Client: The target is a bacterial DUF4209 domain-containing protein: MDINKYIDEIILHSHFWNWAPDWQVVKEVYEAFPNSYSVLSPFAYSYLEELIRSITSEYGIEILNKDGTPQRRKVGTKLIELAIEENKHKSQELLTLLEELKLYFLTSKITDNGNNRNSVVHGYMHPKFWSDESFEKLIYDIARLSKFAGF

The starting minibinder is: MSLLERLFVLYLPTRQAIFELEAEVAASGDPGSSRVRRLRAIIARLEAAKEEIKEAHREEYWRQQ

Structure prediction before any mutation:
Amino acid sequence: MDINKYIDEIILHSHFWNWAPDWQVVKEVYEAFPNSYSVLSPFAYSYLEELIRSITSEYGIEILNKDGTPQRRKVGTKLIELAIEENKHKSQELLTLLEELKLYFLTSKITDNGNNRNSVVHGYMHPKFWSDESFEKLIYDIARLSKFAGF
Amino acid sequence: MSLLERLFVLYLPTRQAIFELEAEVAASGDPGSSRVRRLRAIIARLEAAKEEIKEAHREEYWRQQ
Repeated sequence: MDINKYIDEIILHSHFWNWAPDWQVVKEVYEAFPNSYSVLSPFAYSYLEELIRSITSEYGIEILNKDGTPQRRKVGTKLIELAIEENKHKSQELLTLLEELKLYFLTSKITDNGNNRNSVVHGYMHPKFWSDESFEKLIYDIARLSKFAGF
Repeated sequence: MSLLERLFVLYLPTRQAIFELEAEVAASGDPGSSRVRRLRAIIARLEAAKEEIKEAHREEYWRQQ
């Protein structure tokens, strides 16, 4: 699999918030140091979550509680379920992809190989259980979702 | 204000308006009414405009690189 093709697809769609330079750095670091997947994965997982949020009604607004403090945004399973619910009538391709992505938000296990967002983002597992295969799958999934980005 | 900034400022409110109108459609008890058909027609036009804004922003961004 040519991972550079997928990173280039992510870059193409990363223009609104100017993430293109960040993804160019990811591309260059991974090319030079293939075992960097463990330090690059947290950025990639955070980007995936932002992509999913970007196609929901919660994106781009600050909703306030009655006391004037910012309302907490959905995370994890609640976030992906919101994205599915709000987009289920729009694109079968997007819906199928979002259903596949639910696996990233399952409760982590000690033997997780880095394909669970909670284990990667929250640091529940030592990086030695992460793999370049998990990272490349994550990049592929981000690339497929990027054309649907709400940014 | 640059073209990139102008397109960015237009995009997010446009998508927010779409979500708000879709919520209004979903709350309706009469999905076949002329009111709902009009809301759906507005949504369709906003979706098209939103995609054009996004494409224009992408083109301008990469033209400047």

Consultant: All structures and binding effects here are computed rather than measured, and they may be mistaken.

Client: Is the Tyr61Asn variant a poorer binder than the starting design?

Consultant: Yes, it is predicted to be poorer. Tyr61, on the binder's second helix, lies against target His15, Asn18 and Ala20 and hydrogen-bonds to Asn18. Asparagine gives no reliable bound structure, perhaps because it is too short to cover that patch.

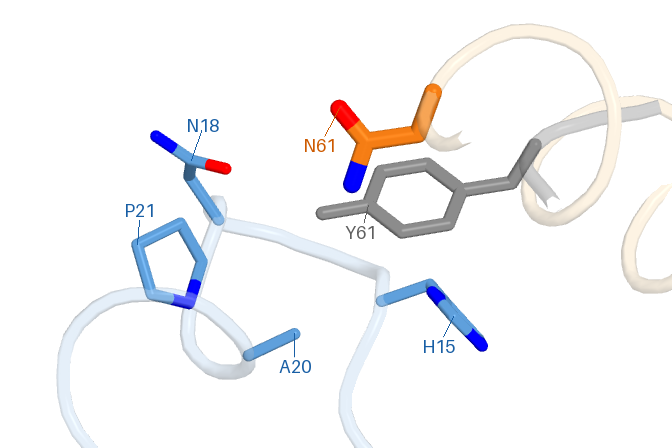
Tyr61Asn near target His15, Asn18 and Ala20, with the old side chain gray, the new one orange and target residues blue. Dashes in these pictures mark polar contacts in a single prediction; the description keeps to bonds found in a majority of the models.

Client: If we swap in Lys54Phe, does the binder hold on any differently?

Consultant: Yes, it is predicted to hold on better. Lys54, also on the second helix, touches target Phe16 and hydrogen-bonds to the Ala149 backbone. Phenylalanine gives up that bond but rests against target His15, Phe16 and Gly150, where a flat, nonpolar ring probably fits better. This becomes the reference, the design that further variants build on and are compared with.

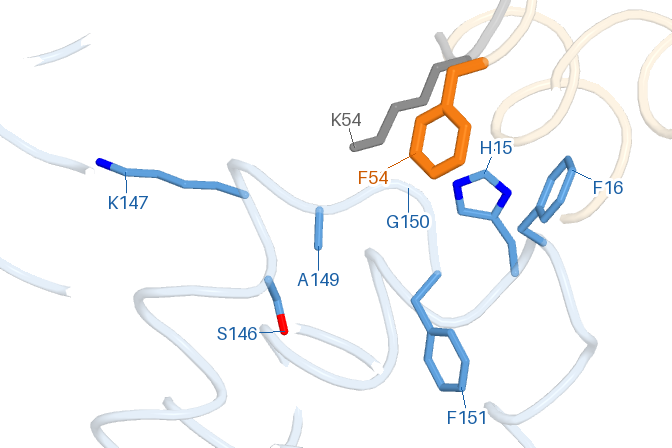
Lys54Phe beside target His15, Phe16, Ala149 and Gly150.

Client: What's the likely effect of Tyr61Asn on this new reference?

Consultant: Likely a large loss in binding. Again the tyrosine's contacts give way to an uncertain placement, so Phe54 apparently cannot compensate.

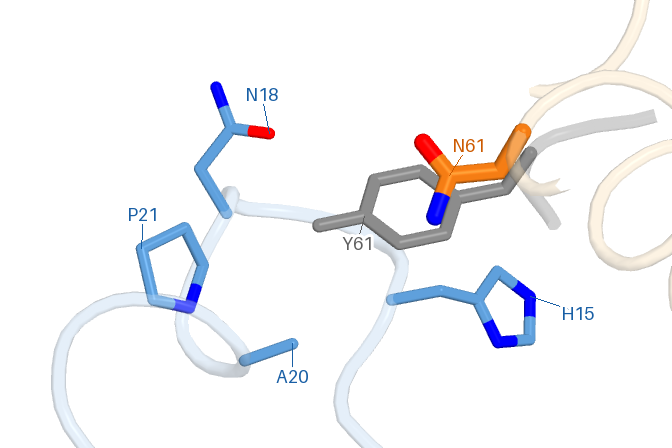
Tyr61Asn near target His15, Asn18, Ala20 and Pro21.

Client: What is the expected affinity change for Phe8Tyr?

Consultant: A large expected decrease. Phe8, on the binder's first helix, sits against target Phe16 and Trp17, while the tyrosine variant finds no dependable fit. The added hydroxyl may lack room beside those rings.

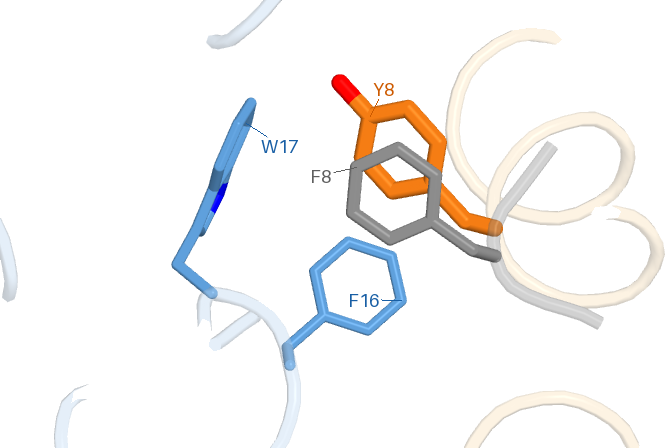
Phe8Tyr beside target Phe16 and Trp17.

Client: Weaker or stronger: the binder with Arg15Asp, Phe19Trp and Tyr61Thr?

Consultant: Much weaker, by prediction. On the first helix, Arg15 hydrogen-bonds to the backbone of target Ser54 and Thr56 and leans on Tyr59, while Phe19 covers Thr56 and Ser57. With these and Tyr61 replaced, no trustworthy complex emerges, and the blame cannot be divided.

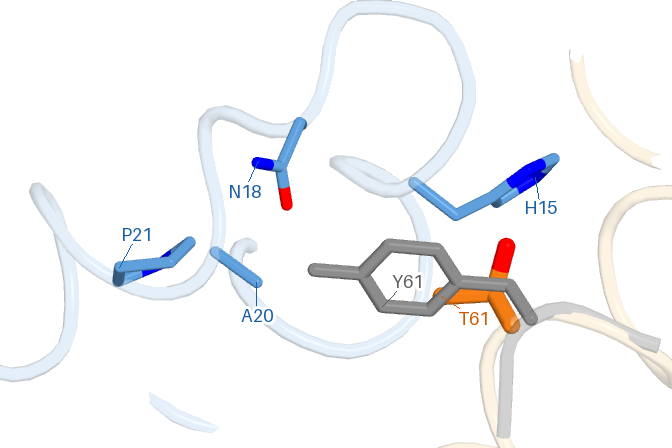
Tyr61Thr near target His15, Asn18 and Ala20, with the variant laid onto the earlier design's pose.

Client: Is Phe19Lys a poorer binder than the reference?

Consultant: Yes, poorer in the prediction. Lysine trades the ring's contact with target Thr56 and Ser57 for a hydrogen bond to the Tyr59 backbone. Elsewhere, binder Tyr11 and Phe54 reach target Phe151, but binder Leu12 leaves Tyr59 and Phe54 leaves Gly150. The new contacts seem not to repay the lost packing.

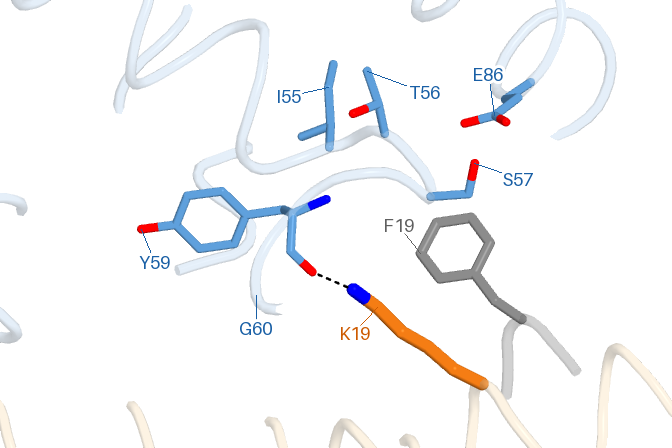
Phe19Lys near target Thr56, Ser57 and Tyr59.

Client: If we swap in Arg58Met, does the hold change?

Consultant: Yes, the binder is predicted to lose much of its hold. Arg58, on the second helix, lies along target Leu12 and His15 and hydrogen-bonds to His13. Methionine leaves the binding mode unresolved, suggesting that nonpolar length cannot replace arginine's charged, hydrogen-bonding tip.

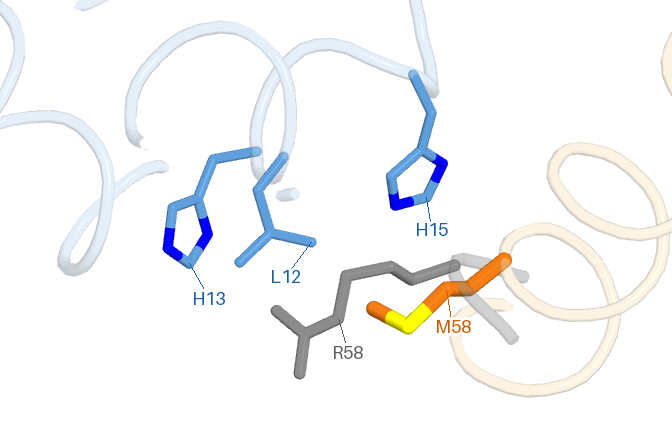
Arg58Met beside target Leu12, His13 and His15.

Client: What's the likely effect of Phe8Tyr, Leu12Val and Glu22Arg together?

Consultant: Likely a large loss, with no convincing complex. In the reference, binder Leu12 touches target Phe16 and Tyr59, and Glu22 only grazes target Lys90. Phe8Tyr is already unfavorable alone, so this says little about the shorter valine or the reversed charge.

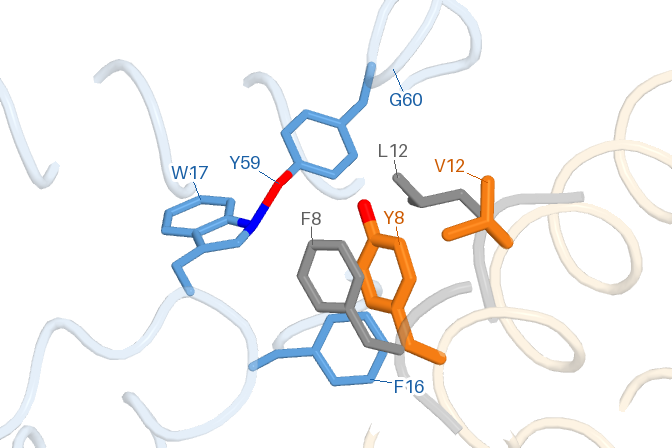
Leu12Val and Phe8Tyr near target Phe16, Trp17 and Tyr59.

Client: What affinity change is expected for Arg15Trp?

Consultant: None to speak of is expected. Tryptophan keeps the hydrogen bond to the target's Ser54 backbone, drops the one to Thr56, and lies against Ser54, Ile55 and Tyr59. Broader packing may offset the lost bond, and a positive charge appears unnecessary. The reference keeps arginine.

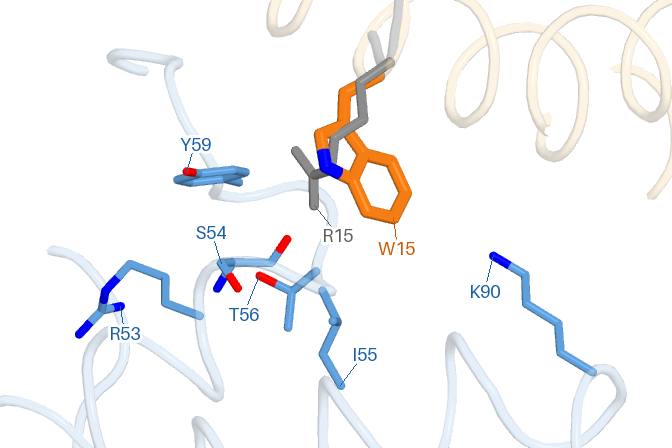
Arg15Trp beside target Ser54, Ile55, Thr56 and Tyr59.

Client: Weaker or stronger with Arg58Thr?

Consultant: Much weaker, as modelled, and the binder has no well-defined position. Threonine is polar, but probably too short to reproduce arginine's contacts with target Leu12, His13 and His15.

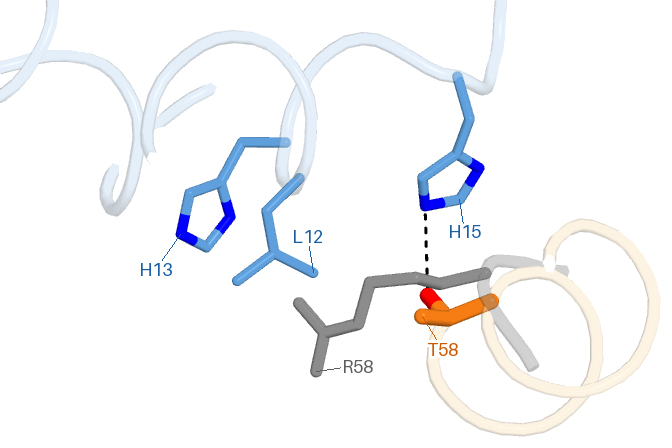
Arg58Thr near target Leu12, His13 and His15.

Client: Is His57Arg a poorer binder than the reference?

Consultant: Yes, it is predicted to be far poorer. Binder His57, on the second helix, nestles against target His15 and Phe16 and hydrogen-bonds to His15. Arginine yields no reliable arrangement. A compact ring may combine packing and bonding here in a way a long, flexible chain cannot.

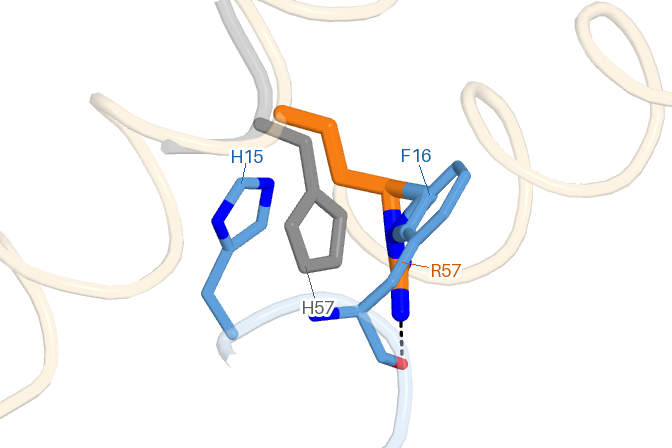
His57Arg beside target His15 and Phe16.

Client: If we swap in Ser34Pro, does the binder hold on differently?

Consultant: Not really; the predicted hold is about the same. Neither residue at this second-helix position makes lasting contact with the target. Serine stays.

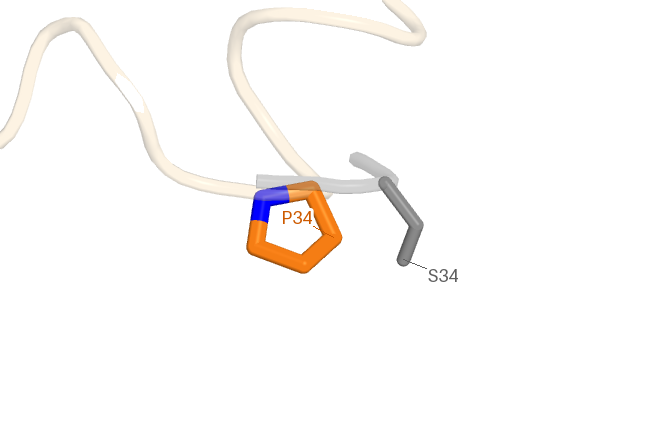
Ser34Pro, with no target residue close enough to be drawn.

Client: What's the likely effect of Arg15His?

Consultant: Likely a large gain in binding. Histidine keeps the hydrogen bond to the target's Thr56 backbone and the contact with Tyr59, loses the Ser54 bond, and adds packing against Ile55. Tryptophan also reaches Ile55 without a gain, so the benefit may lie in a smaller ring that packs while still bonding to Thr56. This is the new reference.

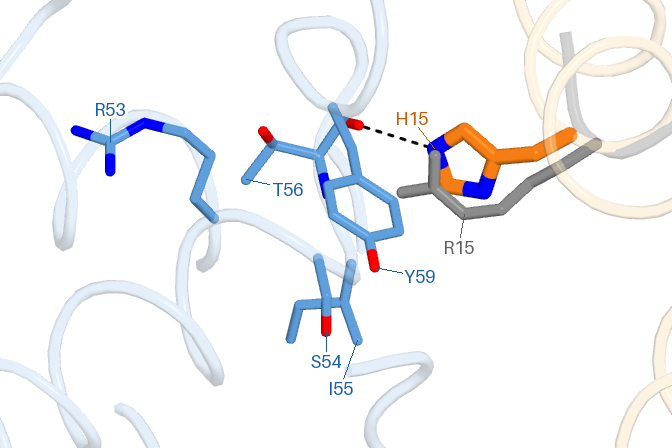
Arg15His beside target Ser54, Ile55, Thr56 and Tyr59.

Client: What is the expected affinity change for Phe8Gln, Leu12Met and Gln16His together?

Consultant: An expected increase. Gln8 leaves target Trp17 but stays against Phe16 and hydrogen-bonds to its backbone. Met12 keeps target Tyr59 and loses Gly60. Binder His16 still touches target Ile61, with the backbone hydrogen bond moving from Gly60 to Tyr59. Binder Tyr11 loses contact with target Gly150, and Arg58 its bond to His13. The new bonds may help, but no single substitution can be credited. All three enter the reference.

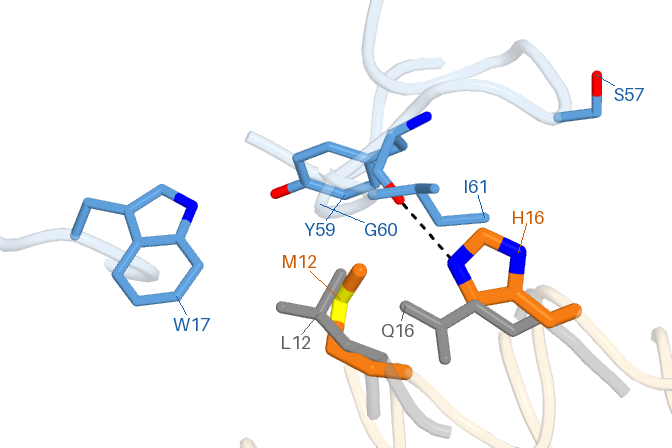
Gln16His and Leu12Met near target Tyr59, Gly60 and Ile61.

Client: Weaker or stronger with Phe54Lys?

Consultant: Weaker, the prediction says. Lysine hydrogen-bonds to the backbone of target Lys147 and Ala149 but gives up the ring's packing on His15, Phe16 and Gly150. Binder Tyr11 regains Gly150, while Arg58 loses a backbone hydrogen bond with target His15. Again, packing seems worth more here than polar bonds.

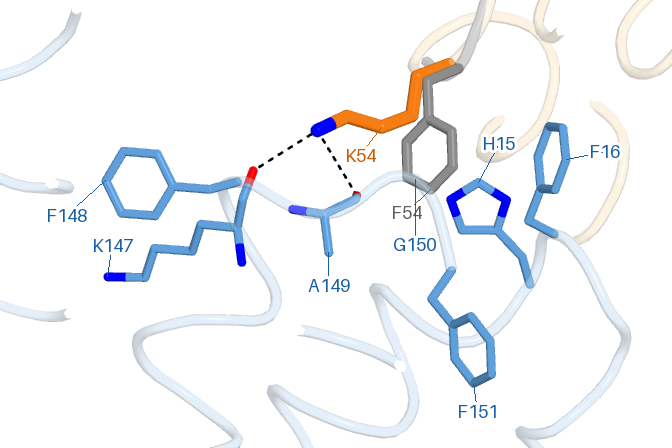
Phe54Lys near target His15, Phe16, Lys147, Ala149 and Gly150.

Client: Is Trp62Phe a poorer binder than the reference?

Consultant: No, it is predicted to be equivalent. Trp62, on the second helix, covers target Ile11, Leu12 and Ala20 and hydrogen-bonds to the Leu12 backbone. Phenylalanine keeps only the packing on Leu12, so the other contacts appear dispensable. Tryptophan stays.

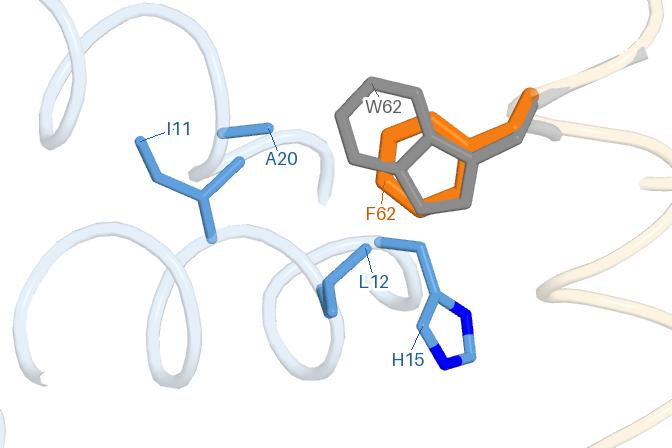
Trp62Phe beside target Ile11, Leu12 and Ala20.

Client: If we swap in Gln8Leu, Phe54Leu and His57Gln, does the hold change?

Consultant: Yes, it is predicted to loosen greatly. Leu8 touches target Phe16 and Trp17 but cannot make glutamine's hydrogen bond. Leu54 keeps only Gly150, and Gln57 only Phe16. Both leave target His15, as does Arg58's backbone bond. That retreat may outweigh new packing by binder Met12 and His16, though the substitutions cannot be separated.

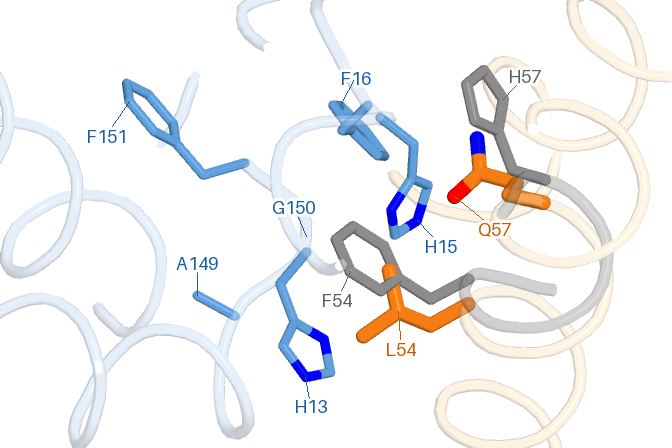
Phe54Leu and His57Gln near target His15, Phe16 and Gly150.

Client: What's the likely effect of Tyr11Lys, Arg58Gln and Trp62Phe?

Consultant: Likely a large loss. Lys11, on the first helix, touches target Phe16 as tyrosine does. Gln58 still lies along target Leu12 and His15, its hydrogen bond moving from His15 to the Leu12 backbone. Phe62 touches target Ile11, Leu12 and His15, and packing grows elsewhere, so the contacts hardly explain the result. Trp62Phe is neutral alone, which casts suspicion on the other two or the combination.

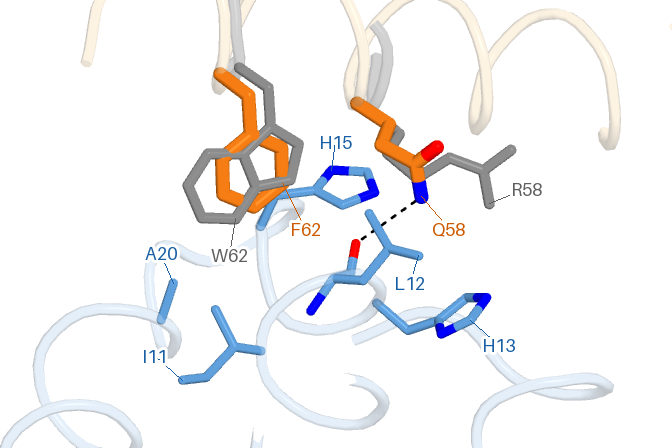
Trp62Phe and Arg58Gln near target Ile11, Leu12 and His15.

Client: What affinity change is expected for Met12Gln, Phe19Leu and Phe54Ile?

Consultant: A large expected decrease. Gln12 leaves target Tyr59 and only brushes Trp17 and Gly60. Leu19 keeps Ser57 but loses Thr56 and Glu86. Ile54 keeps Phe16, trading His15 and Gly150 for Phe151. Binder Gln8 reaches target Trp17 and Arg58 regains His13, but the combined loss of packing probably dominates.

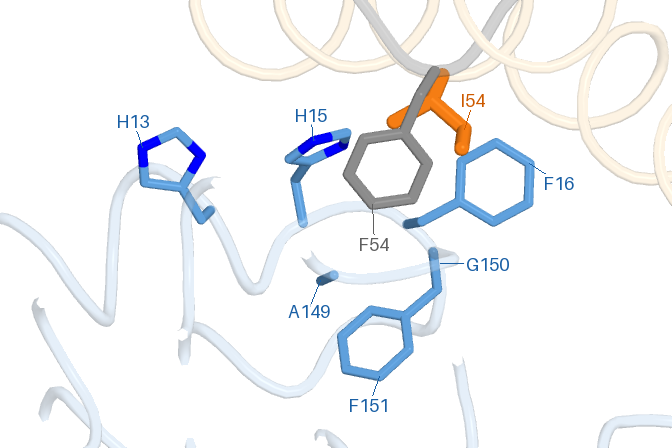
Phe54Ile near target His15, Phe16, Gly150 and Phe151.

Client: Which design is best overall?

Consultant: The one carrying Phe8Gln, Leu12Met, Arg15His, Gln16His and Lys54Phe, predicted to bind far better than the start, with a confidently modelled interface: MSLLERLQVLYMPTHHAIFELEAEVAASGDPGSSRVRRLRAIIARLEAAKEEIFEAHREEYWRQQ

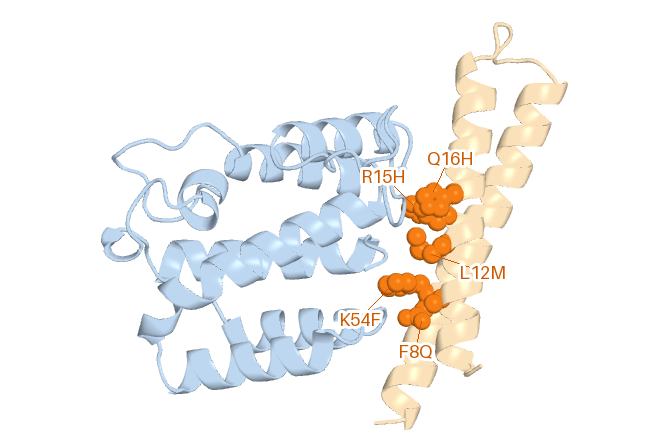
The final complex, with the target pale blue, the binder pale orange and side chains that differ from the start as orange spheres.

Client: What does this target want from a binder?

Consultant: The predictions favor rings laid against two stretches of its surface. Around target His15 and Phe16, they favor phenylalanine at binder position 54, histidine at 57, long, charged arginine at 58 and tyrosine at 61. Position 62 accepts tryptophan or phenylalanine. Along target Ile55 to Ile61, they favor histidine at binder position 15, packing while bonding to the backbone, and phenylalanine at 19. Binder Gln8, Met12 and His16 are supported only as a set. Binder Glu22 and Glu47 form modelled salt bridges with target Lys90, but neither is tested alone.

The predictions argue against tyrosine at binder position 8, lysine at 19 or 54, arginine at 57, methionine or threonine at 58, and asparagine at 61. At 19 and 54 especially, avoid trading a well-packed ring for hydrogen bonds.